Designing a minibinder against a Bacteroidales ASCH domain-containing protein

Target sequence: MKTYVITLSRYFPANHSKAGMPTDFKEKFLKGEKIHTIRLNYPLWEKRIEEVQGGKAVLSIRQWAGKPGHSKQIEIARLTAKDGAGIQKLCFPNRLTAWVDYPERTLSVDFKHLAKNDGLSLADWCDWFRLYDLSKPLAIIHFTKFRY

Starting binder sequence: MKYYLLNIIIKDKDGEEVAHFEEVLEVVDAKDFKAKVKKLLEDDDIAELINLKTGKKIKIKKKGDKLFGKIGDEDEEEIELDDVDVDVVLEELD

Here is the predicted structure of the unmutated complex.
């Protein structure tokens, strides 16, 4: 049984307007407010989540007890297909539009909904991803059975 | 001083993933980079660093108090990274 790790950020990143402030992602995850995360490298995550859904792997949700490299990691949860662990493809054809599961579906999703489910306000979400290369597909990695 | 927005995957000596996170790494110079990467790794751990802005990736292995990696294209052997090697590694990551 393979273990694939998702480490939730404890603090806003250094290039964020809230740099160094707590994200509260662990608490939001446990309360059911943060129901997914968004990661680069869709092909890697597609393969990993396929293995989780096939019962060949588990998704380990972890967080550093403090700053990365200065503290131990704590496992918050282990997710399987039964928990709803899943993936959807996220594309940004332009700066104002988000498509989920394109081209299999023609589904546009409101940025506000993406941010909320990611455990962030819209403003904080936009600030977090402003330096990402949004011309490439991203992975929405679901922690629950919710789907767009 | 330079900032790198990185996706970081850490695997142990058995190939088991122990951490997978995104981090803004502030790098003053080659020495600083090595010190910061060493802190993330246990002995024989491997870090895969992916620049989220460019998609470029590098791999660095810790053995004892030293870091090892490949310089240039695939097929080259892993070498112990001195400060000049780290400058090349960071250029490849950029």
């Amino acid at each position: 049984m393979k273990t694939y790790v998702i480490t939730l950020s404890r603090y806003f990143p250094a290039n964020h307007s809230k740099a160094g402030m707590p994200t509260d992602f662990k608490e939001k995850f446990l309360k059911g407010e943060k129901i997914h995360t968004i990661r680069l490298n869709y092909p890697l995550w597609e393969k990993r989540i396929e293995e989780v859904q096939g019962g060949k792997a588990v998704l380990s949700i972890r967080q550093w007890a403090g700053k990365p490299g200065h503290s131990k990691q704590i496992e918050i949860a282990r997710l399987t297909a039964k928990d709803g662990a899943g993936i959807q493809k996220l594309c940004f054809p332009n700066r104002l539009t988000a498509w989920v599961d394109y081209p299999e579906r023609t589904l546009s999703v409101d940025f506000k909904h993406l941010a909320k489910n990611d455990g962030l306000s819209l403003a904080d979400w936009c600030d977090w991803f402003r330096l990402y290369d949004l011309s490439k597909p991203l992975a929405i990695i679901h922690f629950t059975k919710f789907r767009y | 001083m330079k900032y790198y927005l990185l996706n970081i995957i850490i695997k142990d000596k058995d190939g088991e993933e122990v951490a997978h996170f995104e981090e803004v790494l502030e790098v003053v110079d080659a020495k600083d980079f090595k010190a910061k990467v060493k802190k993330l790794l246990e002995d024989d751990d491997i870090a895969e660093l992916i620049n989220l802005k460019t998609g470029k990736k590098i791999k660095i292995k810790k053995k004892g108090d030293k870091l090892f990696g490949k310089i240039g294209d695939e097929d080259e052997e892993e070498i112990e990274l001195d400060d000049v090697d780290v400058d090349v590694v960071l250029e490849e990551l950029d």

Nothing here is measured: all structures and binding effects are computational predictions.

1. Q: Assuming p.Val18Met + p.His20Asp + p.Val24Ile were built, would it be expected to outbind the working design, initially the starting binder? A: Probably not; it would fall far short, with no reliable complex modelled. In the binder's second strand, Val18 originally hydrogen-bonds through its backbone to target Arg62 and Gln73, His20 pairs backbones with target Thr7, and Val24 rests against target Pro13 and Ala14. No single mutation can be blamed.

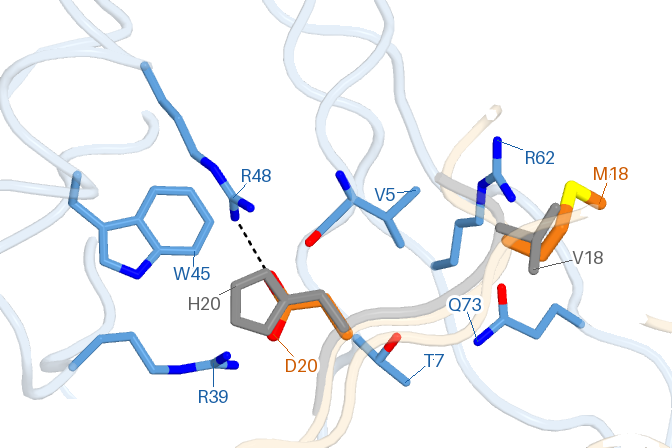
Binder p.Val18Met + p.His20Asp near target Thr7, Arg48 and Arg62, with old side chains gray, new ones orange and target residues blue. In every panel, a dashed line is a polar contact in that particular model; the text goes by what most predictions agree on, which may be fewer bonds.

2. Q: Assume p.Asn7Glu + p.Val18Met + p.His20Asp were introduced. Is binding predicted to drop? A: Yes, steeply, and the binder's placement is uncertain. Its Asn7, in the first strand, has no steady contact to lose. Both candidates so far share Met18 and Asp20, but neither separates their effects.

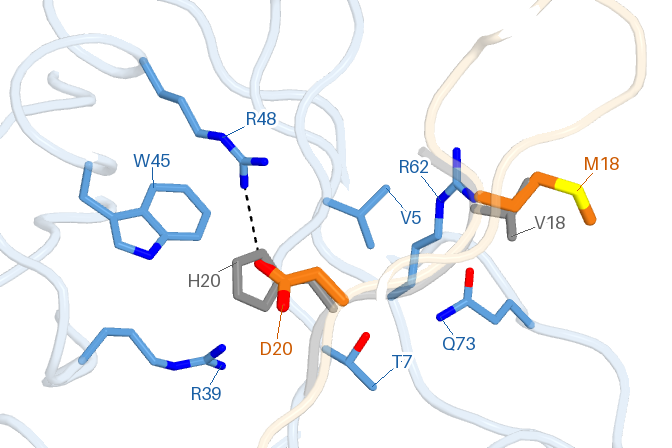
Binder p.Val18Met + p.His20Asp with target Val5, Thr7, Arg39 and Arg62.

3. Q: Is the predicted effect of p.Ala19Pro + p.Glu22Ile + p.Lys39Tyr on affinity positive, negative, or null? A: Strongly negative, with no dependable arrangement. Isoleucine cannot make binder Glu22's hydrogen bond to target Tyr132, proline may disrupt the second strand, and tyrosine replaces a helix lysine lying against target His70. Any could contribute.

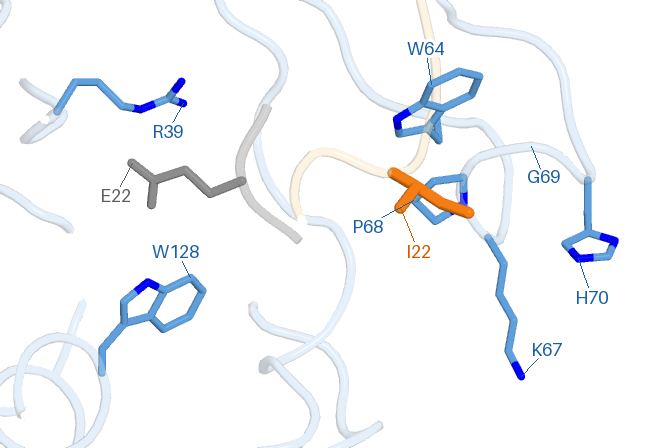
Binder p.Glu22Ile, overlaid on the earlier complex, with target Arg39, Trp64 and Pro68.

4. Q: Would p.Glu22Lys + p.Leu40Ser + p.Leu52Phe be expected to beat the working design? A: Probably not; it fares far worse and finds no convincing fit. It puts a positive charge beside target Arg39, shrinks the binder's helix Leu40, which touches target Pro68, and enlarges its loop Leu52. Their effects cannot be untangled.

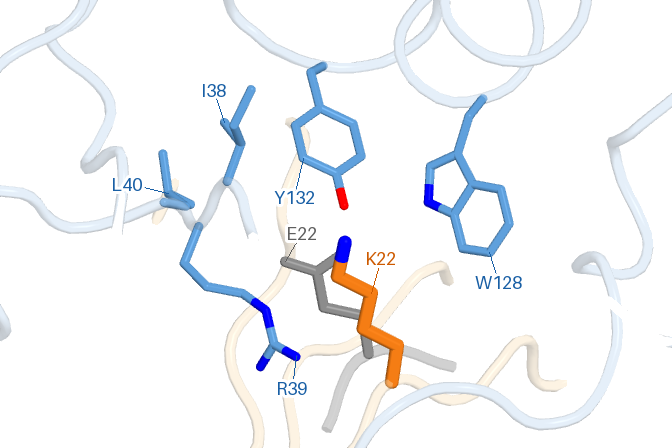
Binder p.Glu22Lys, overlaid on the earlier complex, with target Arg39, Leu40 and Tyr132.

5. Q: Assume p.Leu52Asp alone. Is binding predicted to drop? A: Yes, sharply, leaving no trustworthy complex. Binder Leu52 nestles against target Leu40 and Tyr132, a greasy surface that probably suits a small charged side chain poorly.

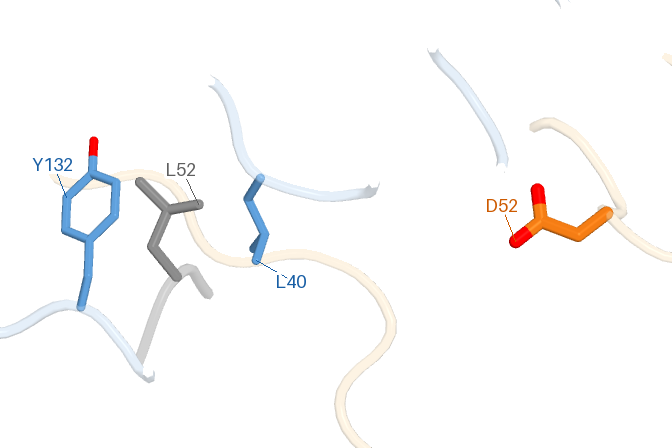
Binder p.Leu52Asp, overlaid on the earlier complex, with target Leu40 and Tyr132.

6. Q: Is the computed effect of p.Ala19Asn + p.Glu22Asp + p.Leu40Ala positive, negative, or null? A: Strongly negative, and the docking is unresolved. Aspartate keeps binder Glu22's charge but shortens its reach, alanine offers target Pro68 less surface, and asparagine adds polarity near target Trp64. The cause remains open.

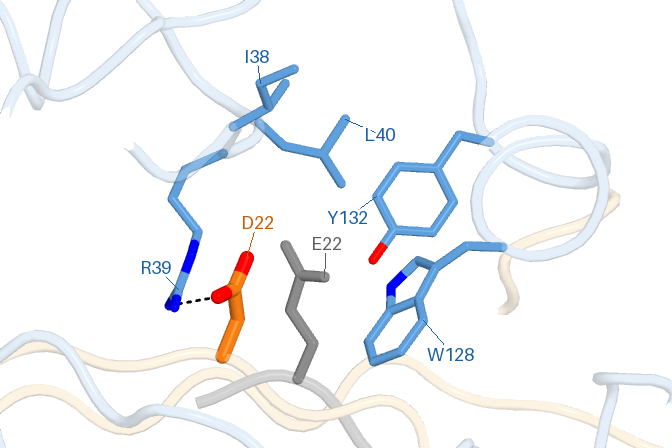
Binder p.Glu22Asp with target Arg39, Leu40 and Tyr132.

7. Q: Assuming p.Phe21Met + p.Glu23His + p.Val24Ala were built, would its predicted binding beat the working design's? A: Probably not; it trails badly, without a credible binding mode. Binder Phe21 lies against target Thr7, Trp64 and Pro68, while Glu23 only grazes Pro68. Losing the ring and trimming Val24 may both cost nonpolar contact.

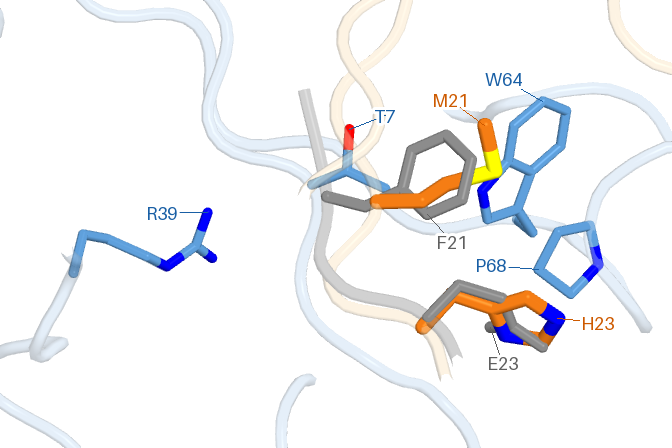
Binder p.Phe21Met + p.Glu23His, overlaid on the earlier complex, with target Thr7, Trp64 and Pro68.

8. Q: Assume p.Ala19Ile were introduced. Is binding predicted to drop? A: Yes, heavily, and no firm placement emerges. Binder Ala19 just brushes target Val5, Thr7, Trp64 and Gln73. Every replacement tried here is larger, and this lone mutation suggests there is little spare room.

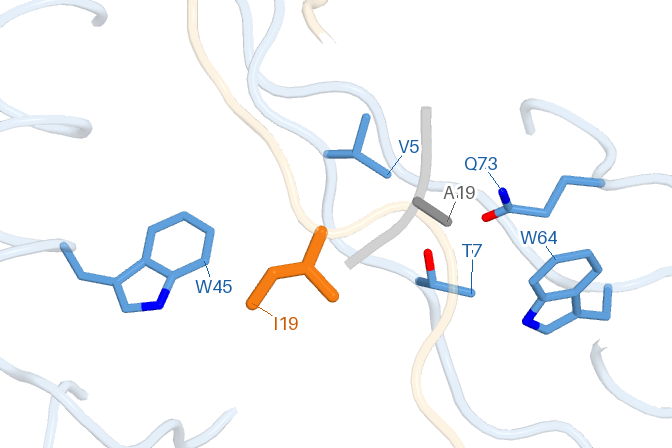
Binder p.Ala19Ile, overlaid on the earlier complex, with target Val5, Thr7, Trp64 and Gln73.

9. Q: Is the predicted effect of p.Leu5Met + p.Glu23Asp + p.Leu40Ala positive, negative, or null? A: Strongly negative, with the complex in doubt. The binder's first-strand Leu5 touches target Tyr132, and its Leu40 touches target Pro68. All the candidates that shrink Leu40 do poorly, but each carries other mutations.

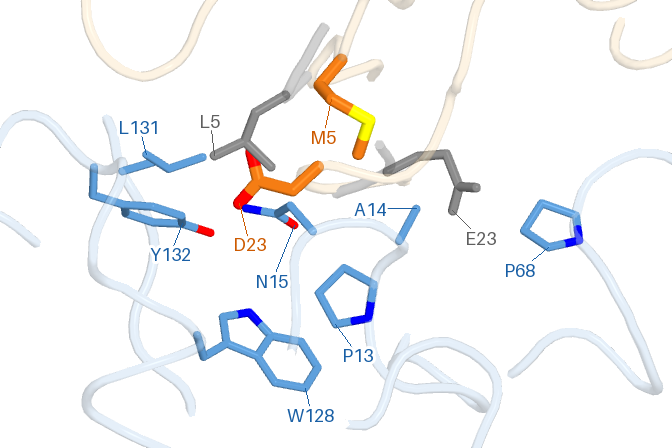
Binder p.Leu5Met + p.Glu23Asp, overlaid on the earlier complex, with target Pro68, Leu131 and Tyr132.

10. Q: Would p.Leu52Gln be expected to outbind the working design? A: Probably not; it falls far behind, with no secure fit. Glutamine is neutral, so charge alone seems not to explain the aspartate result. Target Leu40 and Tyr132 appear to favor leucine's nonpolar shape.

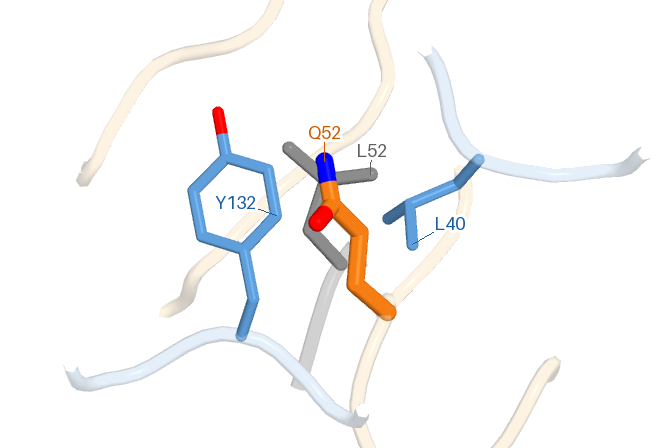
Binder p.Leu52Gln with target Leu40 and Tyr132.

11. Q: Assume p.Leu5Tyr + p.Asn7Glu + p.His20Asp were introduced. Is binding predicted to drop? A: No, it is predicted to rise greatly, and this becomes the working design. Binder Tyr5 keeps target Tyr132 and adds Leu131. Glu7, where asparagine was idle, forms a salt bridge with target Arg39 and hydrogen bonds to Asn41 and Trp45. Asp20 retains histidine's backbone pairing with target Thr7 and its contact with Val5 and Trp45, and now forms salt bridges with Arg39 and Arg48. Elsewhere, binder Ile10 and Ala19 settle against target Trp64, while Glu22 lets go of target Tyr132 and Val18 of target Gln73. Matching acids to arginines plausibly helps, though credit belongs to the set. Candidate 2 has the same acids, so its Met18, its lack of Tyr5, or both must account for the difference.

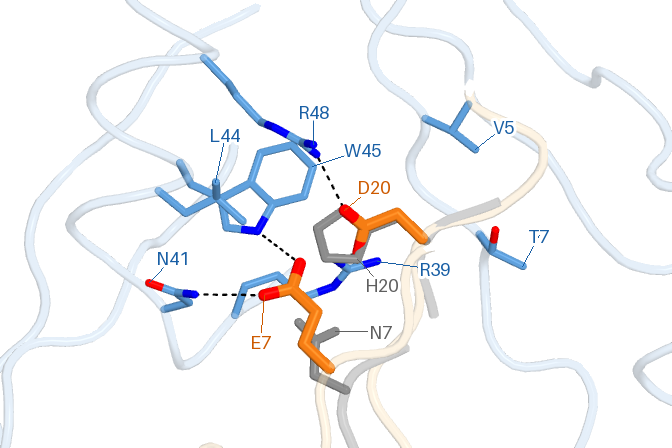
Binder p.Asn7Glu + p.His20Asp with target Arg39, Asn41, Trp45 and Arg48.

12. Q: On this new working design, is the predicted effect of p.Val18Met positive, negative, or null? A: Negative. The backbone bond to target Arg62 survives, but binder Tyr5, Ile10 and Leu40 lose touch with target Leu131, Trp64 and Pro68, respectively. Valine branches close to the backbone, which favors strands; flexible methionine may hold the binder less well in position.

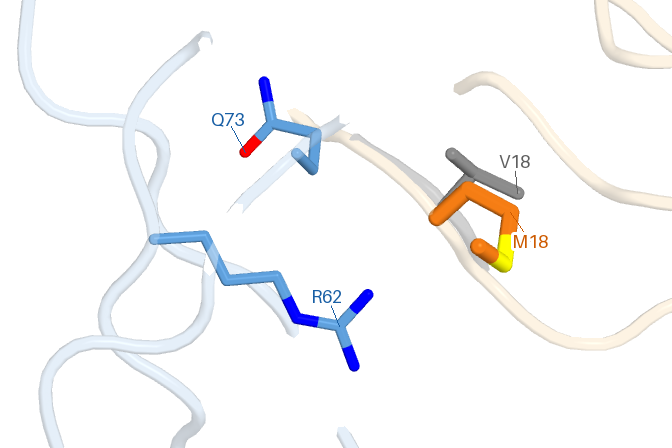
Binder p.Val18Met with target Arg62 and Gln73.

13. Q: Assuming p.Val18Ile were built, would it be expected to beat the working design? A: Probably not; they would be about even, so valine stays. The backbone bond to target Arg62 is unchanged. Isoleucine branches as valine does, which may explain the tolerance.

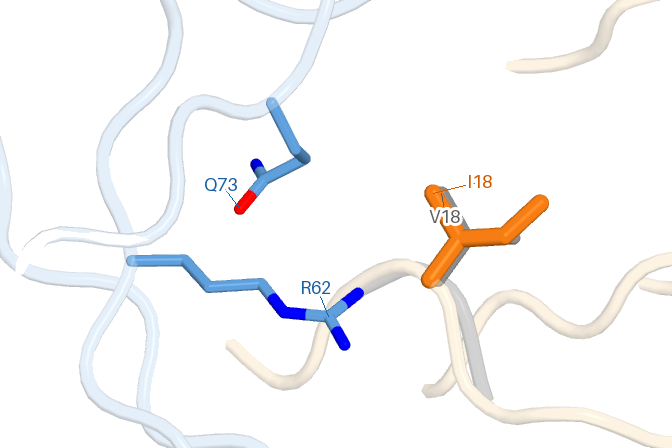
Binder p.Val18Ile with target Arg62 and Gln73.

14. Q: Assume p.Val18Phe. Is binding predicted to drop? A: Yes, severely, and the binder cannot be placed with confidence. Although this position meets target Arg62 through its backbone, the side chain evidently matters. Phenylalanine lacks the early branch of valine and isoleucine, and its ring may be too bulky.

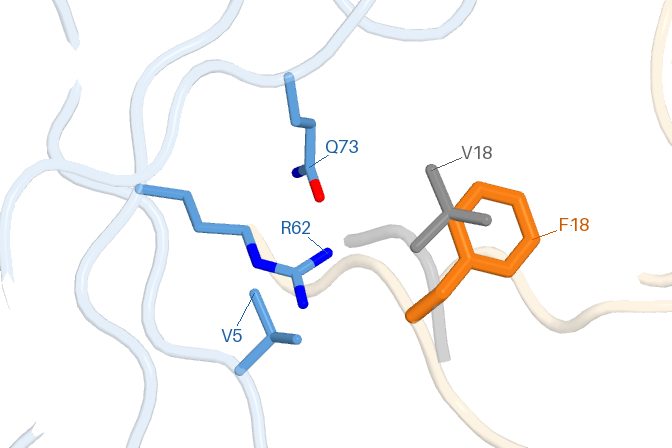
Binder p.Val18Phe with target Val5, Arg62 and Gln73.

15. Q: Is the predicted effect of p.Val24Ile positive, negative, or null? A: Positive, and the working design takes it on. Binder Val24 by now rests on target Leu131; isoleucine also reaches Tyr132. The extra nonpolar contact seems to outweigh binder Phe21 parting from target Trp64. Candidate 1 includes this same mutation, showing how a group's result can mislead about one member.

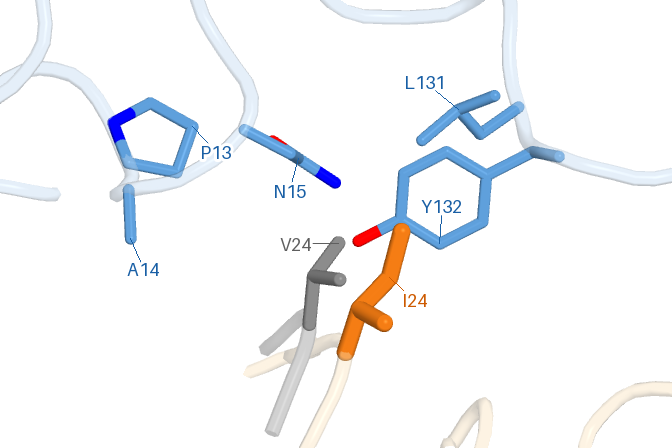
Binder p.Val24Ile with target Ala14, Leu131 and Tyr132.

16. Q: Would p.Glu7Leu be expected to outbind the updated working design? A: Probably not; it falls far short, and no reliable complex forms in the model. Leucine can make neither the salt bridge to target Arg39 nor the hydrogen bonds to Asn41 and Trp45, suggesting that this polar network is central.

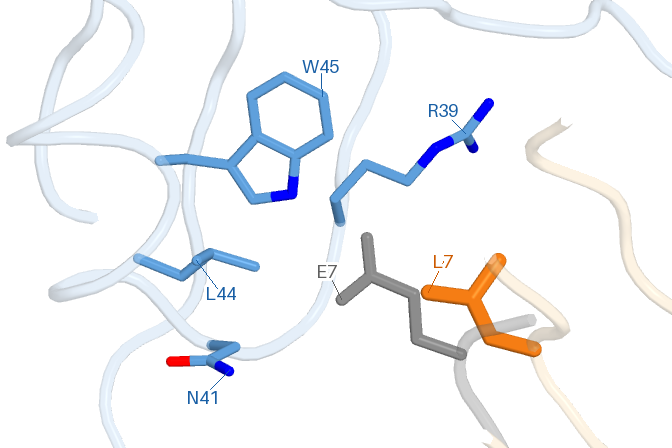
Binder p.Glu7Leu with target Arg39, Asn41, Leu44 and Trp45.

17. Q: Assume p.Ile24Arg were introduced. Is binding predicted to drop? A: Yes, by a wide margin. Arginine leaves target Leu131 and Tyr132 and merely skims Ala14 and Asn15. Binder Phe21 regains target Trp64, but Tyr5, Ile10 and Leu40 lose target Tyr132, Trp64 and Pro68, respectively. A long, charged side chain probably suits this nonpolar patch badly.

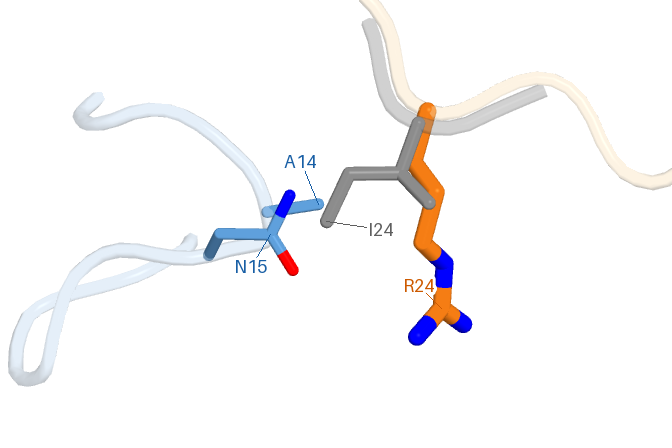
Binder p.Ile24Arg with target Ala14 and Asn15, the old binder overlaid on the new complex.

The best design is candidate 15, carrying p.Leu5Tyr + p.Asn7Glu + p.His20Asp + p.Val24Ile. It is predicted to bind far better than the starting binder, with a confidently modelled interface.

Final binder sequence: MKYYYLEIIIKDKDGEEVADFEEILEVVDAKDFKAKVKKLLEDDDIAELINLKTGKKIKIKKKGDKLFGKIGDEDEEEIELDDVDVDVVLEELD

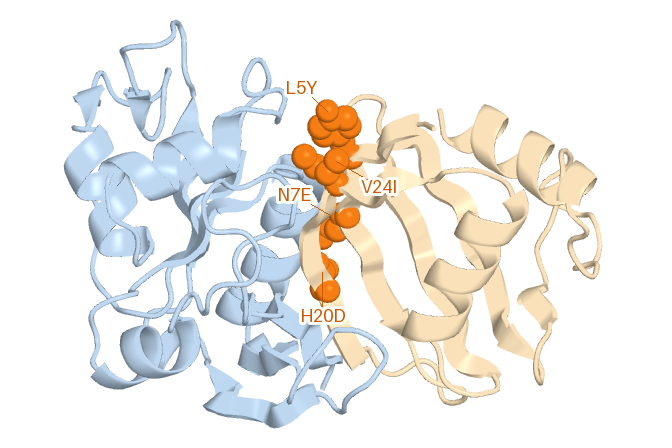
The whole final complex, with the target pale blue, the binder pale orange and side chains that differ from the start as orange spheres.

For this target, the predictions favor a binder strand paired with target Thr7 and acidic side chains facing the nearby arginines: binder Glu7 toward Arg39, Asp20 toward Arg39 and Arg48, and the unchanged Glu17 toward Arg48. Of these, only position 7 is tested alone. They also favor nonpolar cover for target Leu40, Leu131 and Tyr132, supplied by binder Leu52, Ile24 and Tyr5, although tyrosine's own contribution is not isolated. Binder position 18 appears to need valine or isoleucine, and position 19 a small alanine.

The predictions argue against polar or charged replacements at binder positions 24 and 52, leucine at 7, methionine or phenylalanine at 18, and added bulk at 19. Binder Phe21, Glu22, Lys39 and Leu40 also touch the target, but they are changed only in groups, so their individual needs remain uncertain.